A lone tyrosine, the only aromatic residue in the site, sits among arginines and small side chains on this face of the target, an HTH gntR-type domain-containing protein. Every structure described here was computed, and every change in binding was a prediction rather than a measurement.

Target sequence: MVRVDPNSSVPPFEQVRTAYAERINDGTLPVGAKLPTVRKLAEDLGIAPNTVAKAYRELEEAGLIETRGRAGTFVSAVGDESRERARQAAADYAALTRKLGLGRDEAKAIVDAALG

Starting binder sequence: SPERREAVRALIRVLAEFVKVARRRGGLTPDQLYELVRAIFFKHLPDSSDEEFDYAWFRIEDLASQ

The predicted pose of the binder on its target:
């Protein structure tokens, strides 16, 4: 379950947004998984519903989640196909760099140069 | 039903205009505005759900930011 540290210097909405983004990006929360409603999550976390809504809105704007009307809010398939392709390519690159004996910093520098 | 979907869309548009005006005038915190909009939404659509309101709120905010 996502948790919020009220004593953190990070705003609660950002803690919620980041926690969900990390789980979506690392596959812990798979495509098509249903998120709790804003009110349910707010209740569980002890924060205002609008704070959760702000986090969800930012996740939606980033293409990570989508609302499906009355059915609820789900991890997005549309944005995920591009991210999954990129993730797989990165995994393949990481495997190649290990095989070639490249260090982490050198592997990153090569990607930075390719991104321009 | 098509009629219900149209009613939901119409309410979203009205509430988006309300949000624009309320934000311009001030006097409500963001949390107070959220709860007020939610109350109005369920008053007009008492058979709605938290899932449907989540959808509606995101559309309201999207329209209000234009």
């Amino acid at each position: 379950m996502v948790r919020v540290d009220p004593n953190s210097s990070v705003p609660p909405f950002e803690q919620v947004r980041t926690a969900y983004a990390e789980r979506i990006n690392d596959g812990t929360l798979p495509v098509g998984a249903k998120l709790p409603t804003v009110r349910k999550l707010a209740e569980d976390l002890g924060i205002a519903p609008n704070t959760v809504a702000k986090a969800y809105r930012e996740l939606e704007e980033a293409g990570l989640i989508e609302t499906r009307g009355r059915a609820g809010t789900f991890v997005s398939a549309v944005g995920d196909e591009s991210r999954e392709r990129a993730r797989q390519a990165a995994a393949d690159y990481a495997a190649l760099t290990r095989k070639l004996g490249l260090g982490r910093d050198e592997a990153k520098a090569i990607v930075d140069a390719a991104l321009g | 039903s098509p009629e219900r979907r149209e009613a939901v869309r119409a309410l979203i548009r009205v509430l988006a205009e309300f949000v624009k005006v309320a934000r311009r005038r001030g006097g409500l915190t963001p949390d107070q505005l959220y709860e007020l909009v939610r109350a109005i939404f369920f008053k007009h659509l008492p058979d709605s759900s938290d899932e449907e309101f989540d959808y509606a709120w995101f559309r309201i905010e999207d329209l209000a930011s234009q």

The 66-residue minibinder began as the current lead. Its helix 3 made most of the contacts, placing F58 against that tyrosine, target Y56, while helix 2 lay by target R39, P49 and N50.

Round 1 combined the binder mutations R38→K in helix 2 and D50→N and D62→N in helix 3. Predicted affinity was far lower. R38 had lain against target R39, D50 against target T37, and D62 had grazed target R57. The variant could not be placed reliably; losing two acids beside an arginine-rich surface may have been the reason.

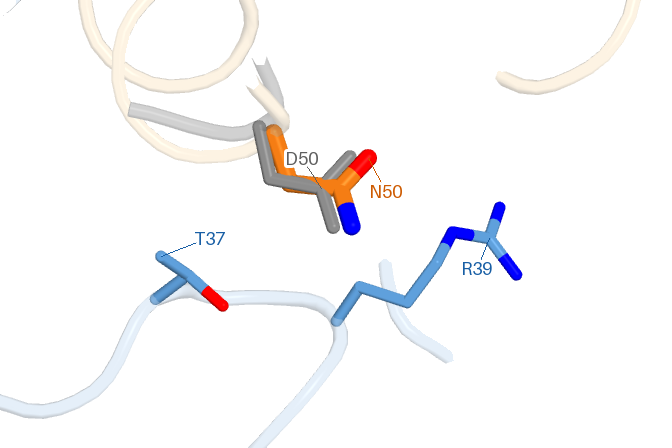
D50→N overlaid on the earlier pose near target T37 and R39, with the old side chain gray, the new one orange and target residues blue. Each close-up shows one of several predicted models, with close polar atoms joined by dashes; the discussion ignores those that don't recur across predictions.

Round 2 tried D54→E in helix 3, and predicted affinity fell sharply. The aspartate had rested on target V38 and hydrogen-bonded to its backbone, whereas glutamate gave no dependable pose. Since the charge was unchanged, the extra methylene probably spoiled a close fit.

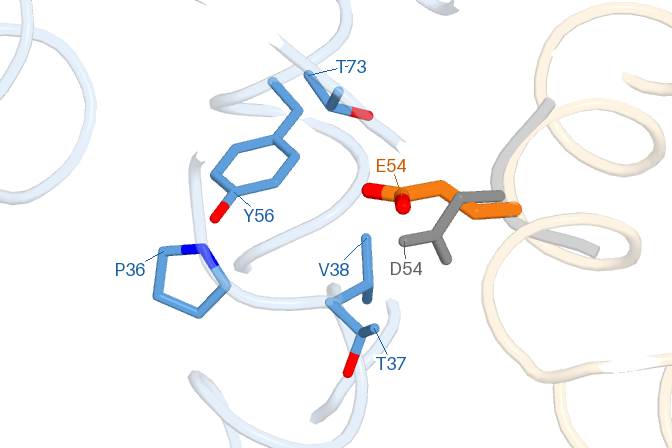
D54→E beside target T37, V38 and Y56.

In round 3, P2→A and R5→E in helix 1 raised predicted affinity, and the variant became the current lead. Neither position touched the target steadily before or after, so contacts did not explain the gain. A more negative binder may have suited this basic site.

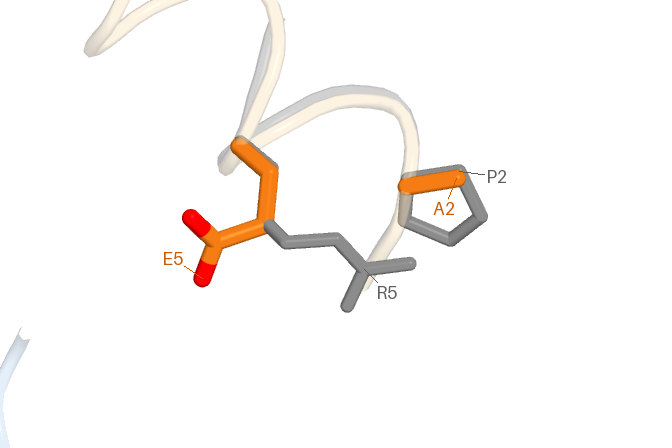
R5→E and P2→A, with no target residue near enough to draw.

Round 4 brought R38→Q together with E52→Q and Y55→H in helix 3. Predicted affinity was higher, and all three were carried forward. Q38 only brushed target R39, removing a like-charge pairing, and that arginine traded its salt bridge with binder E35 for one with binder D50. Q52 stayed against target R70 without the former salt bridge. H55 kept the packing on target T67 and G69 and added a hydrogen bond to the threonine.

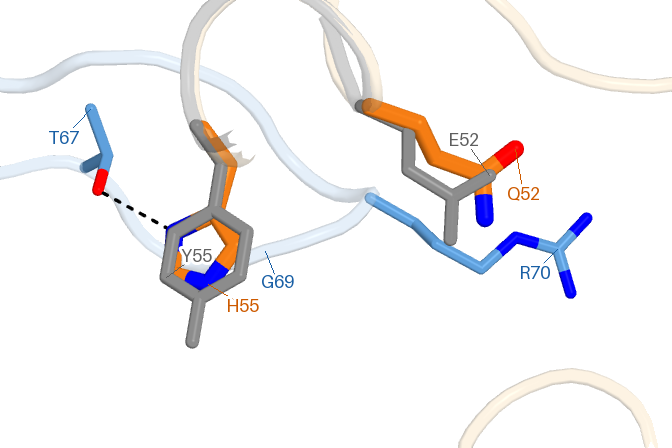
Y55→H and E52→Q with target T67, G69 and R70.

Round 5 made the reversal H55→Y, which left predicted affinity far below that of the current lead. Tyrosine still met target G69 but lost both the hydrogen bond and the packing at target T67. The smaller imidazole apparently placed a polar atom where the longer phenol could not.

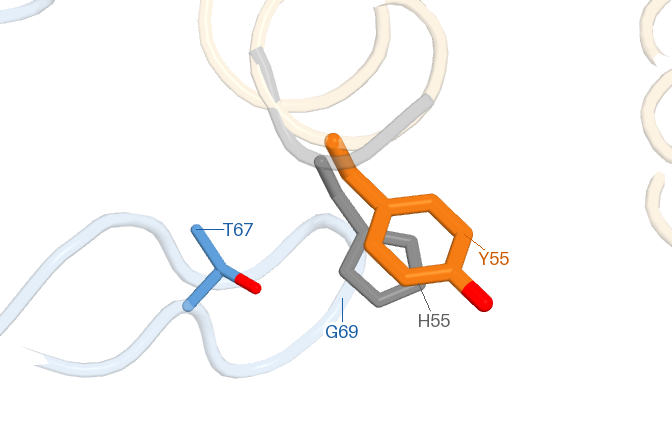
H55→Y next to target T67 and G69.

With F58→A in round 6, predicted affinity dropped steeply. The phenylalanine had nestled among target Y56, R57, E60 and T67, its backbone hydrogen-bonded to the arginine. No reliable complex emerged with alanine, whose methyl group presumably left that space unfilled.

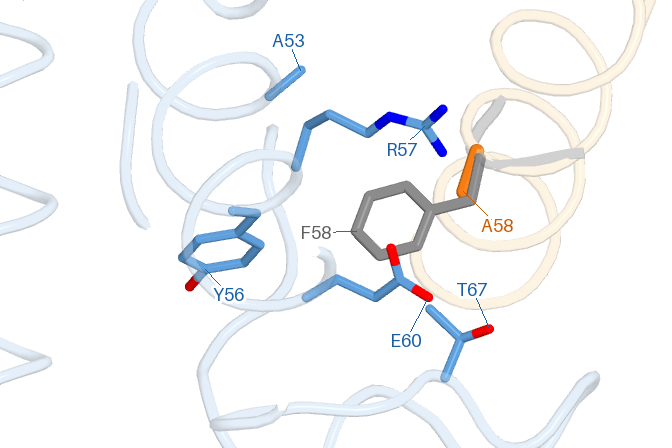
F58→A overlaid on the earlier pose among target Y56, R57, E60 and T67.

Round 7 joined S48→T, in a loop, to D50→E and F58→W, giving much lower predicted affinity. S48 had made no lasting contact, but D50 had formed a salt bridge with target R39 and F58 had sat against target Y56. The variant's pose was uncertain. Either the longer acid or the bulkier indole could have upset the fit.

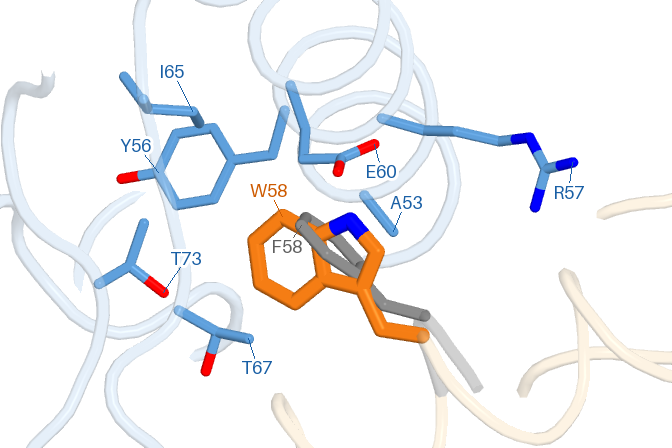
F58→W amid target Y56, R57, E60 and T67.

Round 8 paired F42→L in helix 2 with E51→D in helix 3. Predicted affinity was about the same, and the current lead stood. Position 42 lost only a glancing touch on target R39. D51 gave up packing on target T37 and R70 but kept the salt bridge to target K34, suggesting that charge mattered more than reach there.

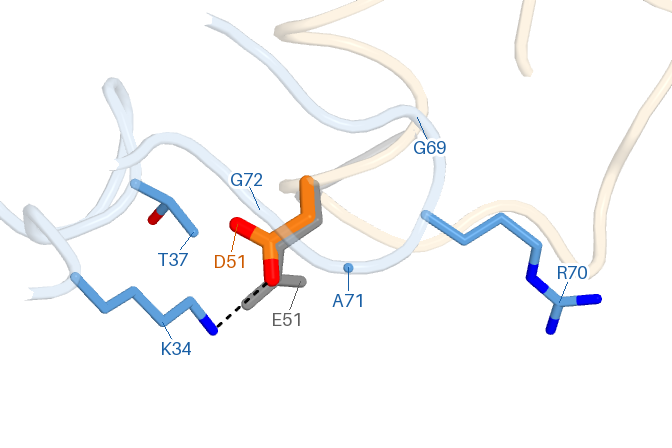
E51→D near target K34, T37, A71 and G72.

E51→D, D54→Y and H55→Y made up round 9, and predicted affinity came out far lower. D51 again paired with target K34. Y54 reached target A53 and Y56, exchanging the hydrogen bond to the backbone of target V38 for one to that of target R57. Y55 lacked the bond to target T67, and binder F58 came away from target Y56 and T67, perhaps crowded by the new ring at 54.

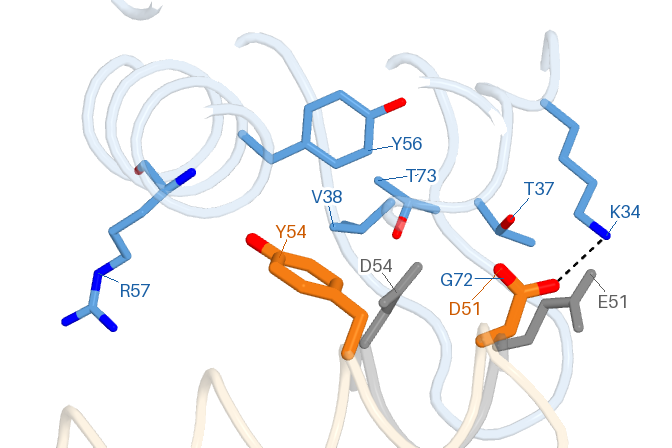
E51→D and D54→Y with target K34, V38, Y56 and R57.

Round 10 made the reversal Q52→E. Predicted affinity rose, making this the current lead. Both side chains lay against target R70, and binder E61 regained its packing on target R57. Attraction between the acid and the nearby arginine was a plausible cause, although no salt bridge appeared. The gain in round 4 had therefore probably come despite E52→Q.

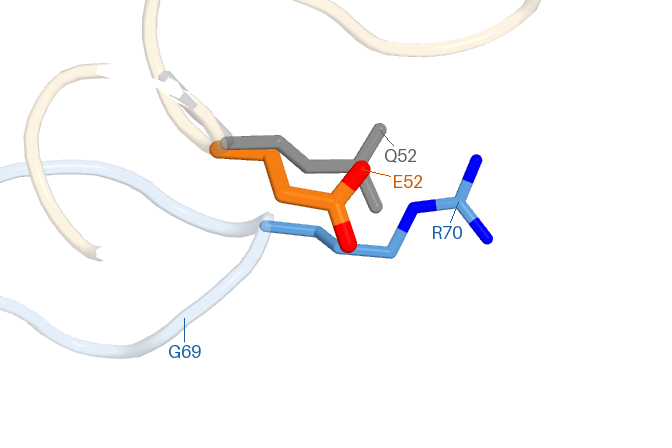
Q52→E beside target G69 and R70.

In round 11, R4→F in helix 1, D31→Y in helix 2 and H55→Y lowered predicted affinity. F4 replaced a like-charge pairing with packing on target R70. Y31 and Y55 also packed against the target, but the hydrogen bonds to target N50 and T67 were gone. Those losses seemed to outweigh any relief at position 4.

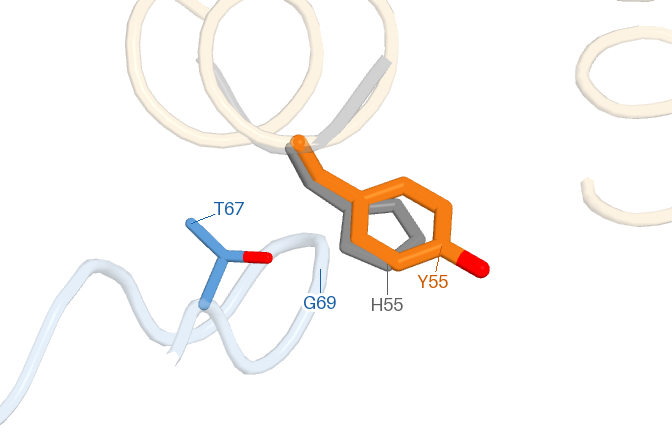
H55→Y alongside target T67 and G69.

Round 12 tested D31→M alone, and predicted affinity was much lower. Methionine touched target N50, where aspartate had made a hydrogen bond. An asparagine amide is a good donor to a carboxylate, and nonpolar contact appeared to be a poor substitute.

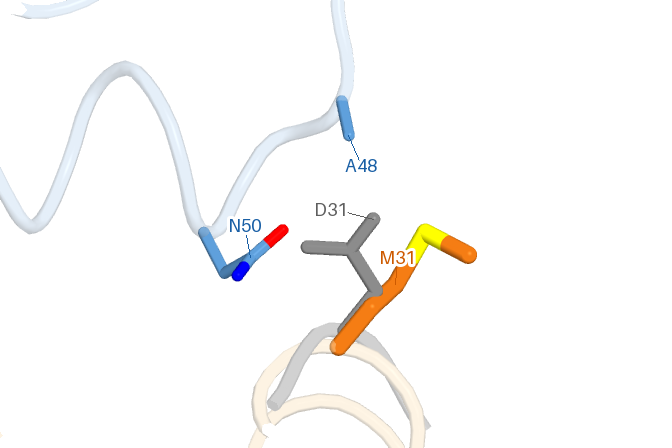
D31→M near target A48 and N50.

Round 13 combined D31→G and Y34→S, both in helix 2, with F58→R. The result was a large fall in predicted affinity, with no trustworthy pose. Gone were the acid that bonded to target N50, the ring that covered target P49, N50 and A53, and the phenyl group beside target Y56. Arginine may also have been repelled by target R57, but the effects could not be separated.

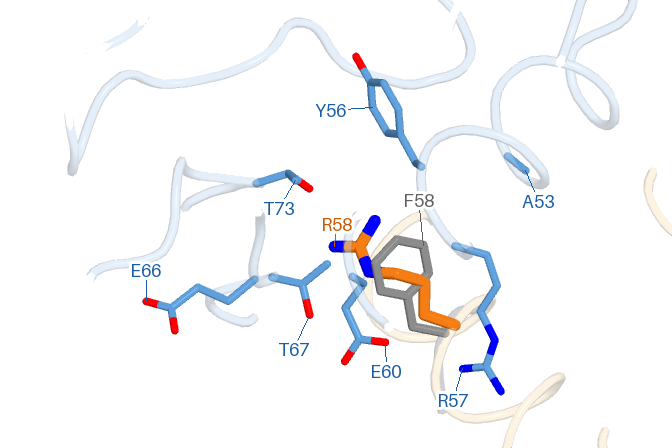
F58→R overlaid on the earlier pose by target Y56, R57, E60 and T67.

After D54→F in round 14, predicted affinity was far lower. The ring spread over target V38, A53 and Y56 but could not hydrogen-bond to the valine's backbone, and binder E51 lost its salt bridge to target K34. As with glutamate and tyrosine here, a larger side chain seemed unable to replace the short aspartate.

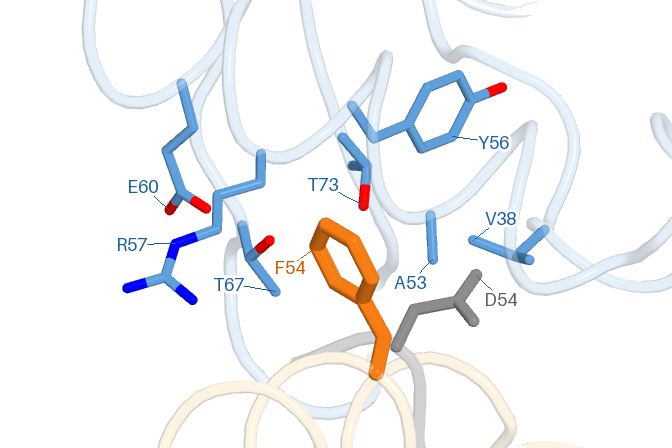
D54→F among target V38, A53 and Y56.

Round 15 introduced D31→E, Y34→F and F58→A, and predicted affinity fell a long way. The original residues had engaged target N50, P49 and Y56, respectively, but the variant had no convincing pose to compare. F58→A had been enough for such a fall in round 6, so little could be inferred about its companions.

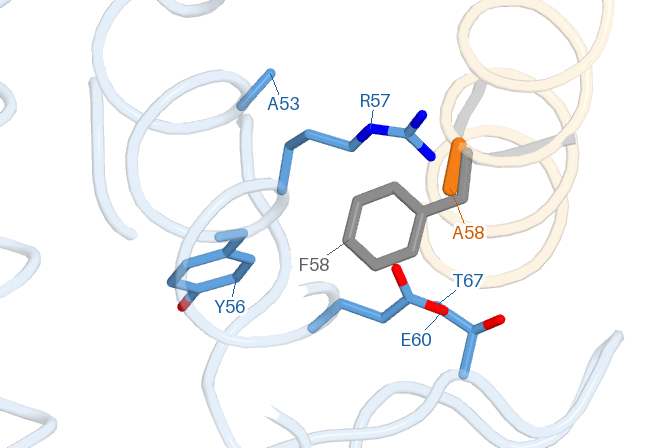
F58→A overlaid on the earlier pose near target A53, Y56, R57 and T67.

Round 16 grouped R4→E, E52→Q and, in helix 3, E61→F. Predicted affinity was lower. E4 turned a like-charge pairing into a salt bridge with target R70, Q52 added a bond to that residue's backbone, and F61 stayed against target R57. However, salt bridges from binder R59 to target E60 and binder D62 to target R57 disappeared, as did the backbone bond from binder F58. These losses may have added to the cost of glutamine at 52 seen in round 10.

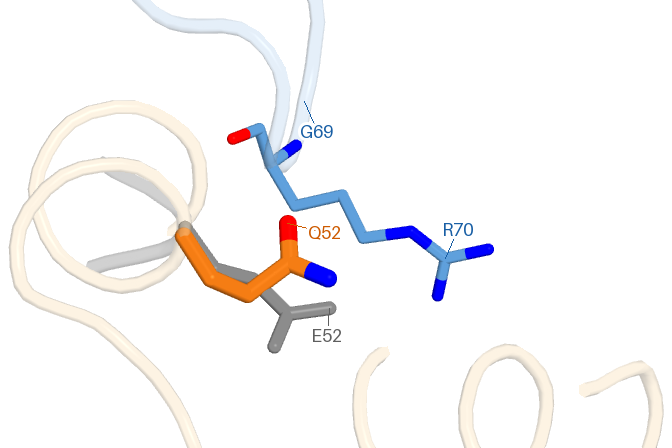
E52→Q with target G69 and R70.

R4→L, D31→L and F58→P, in round 17, gave far lower predicted affinity, and the binder could not be positioned with confidence. The mutations removed a positive charge near target R70, but also the partner of target N50 and the ring against target Y56. Proline, lacking a backbone NH, may additionally have distorted helix 3.

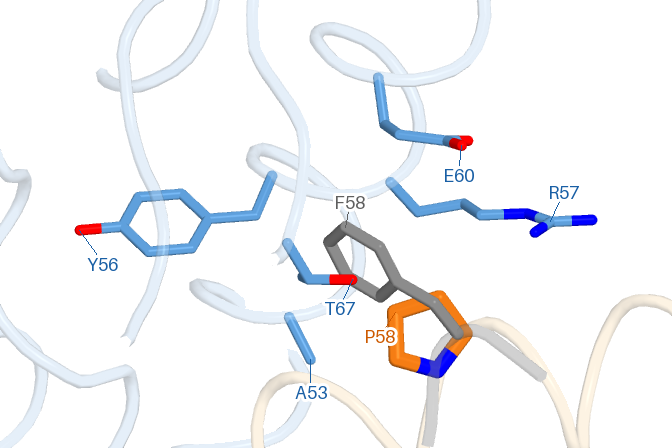
F58→P overlaid on the earlier pose beside target Y56, R57, E60 and T67.

Round 18 tried H55→L, which lowered predicted affinity greatly. Leucine preserved the packing on target T67 and G69 without the hydrogen bond. Binder F58 also lost contact with that threonine, and binder R59 its salt bridge to target E60. Taken with the tyrosine variants, this suggested that filling the space was not enough.

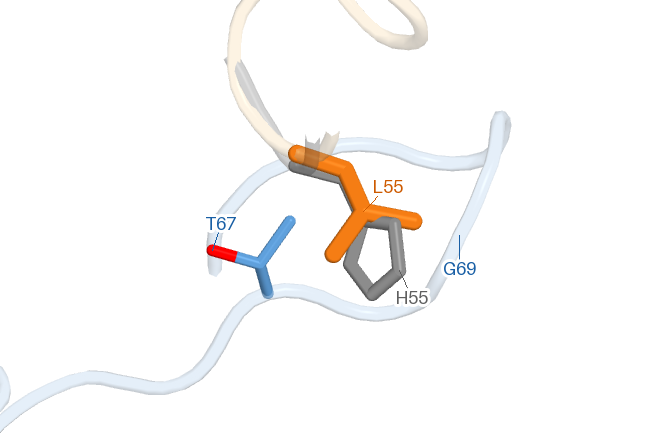
H55→L against target T67 and G69.

Round 19 combined Y34→F and Q38→Y with W57→Q in helix 3. Predicted affinity was essentially unchanged, so the current lead stayed. F34 covered target P49, N50 and A53 as tyrosine had, implying that the hydroxyl was dispensable, and binder position 57 remained marginal. Y38 settled against target R39, whose salt bridge moved from binder D50 back to binder E35, possibly an even trade.

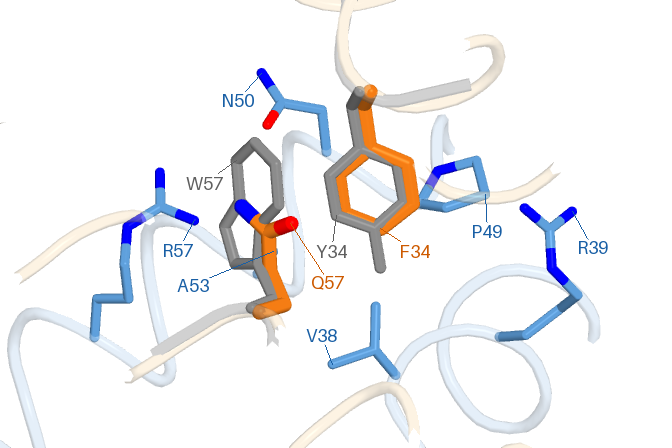
Y34→F and W57→Q with target P49, N50, A53 and R57.

The best design overall came from round 10. It carried P2→A, R5→E, R38→Q and Y55→H, and its predicted affinity was far higher than the starting binder's.

Final binder sequence: SAEREEAVRALIRVLAEFVKVARRRGGLTPDQLYELVQAIFFKHLPDSSDEEFDHAWFRIEDLASQ

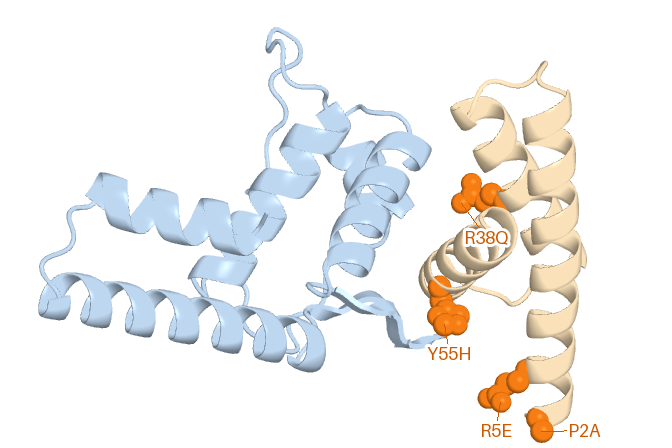
The whole final complex, with the target pale blue, the binder pale orange and side chains that differ from the start as orange spheres.

Against this target, the predictions favored a closely fitted helix 3: a short aspartate at 54 for the backbone of target V38, histidine at 55 to hydrogen-bond with target T67, and phenylalanine at 58 among target Y56, R57, E60 and T67. On helix 2 they favored aspartate at 31 for target N50 and appeared to accept either tyrosine or phenylalanine at 34, over target P49.

Around that core, the preferred models set binder acids at 50, 51, 52 and 62 opposite target R39, K34, R70 and R57, respectively, with a neutral residue at binder position 38. Of these, only 52 was tested alone. The predictions argued against enlarging binder residue 54, replacing the phenyl ring at 58, or trading the hydrogen bonds at 31 and 55 for packing alone.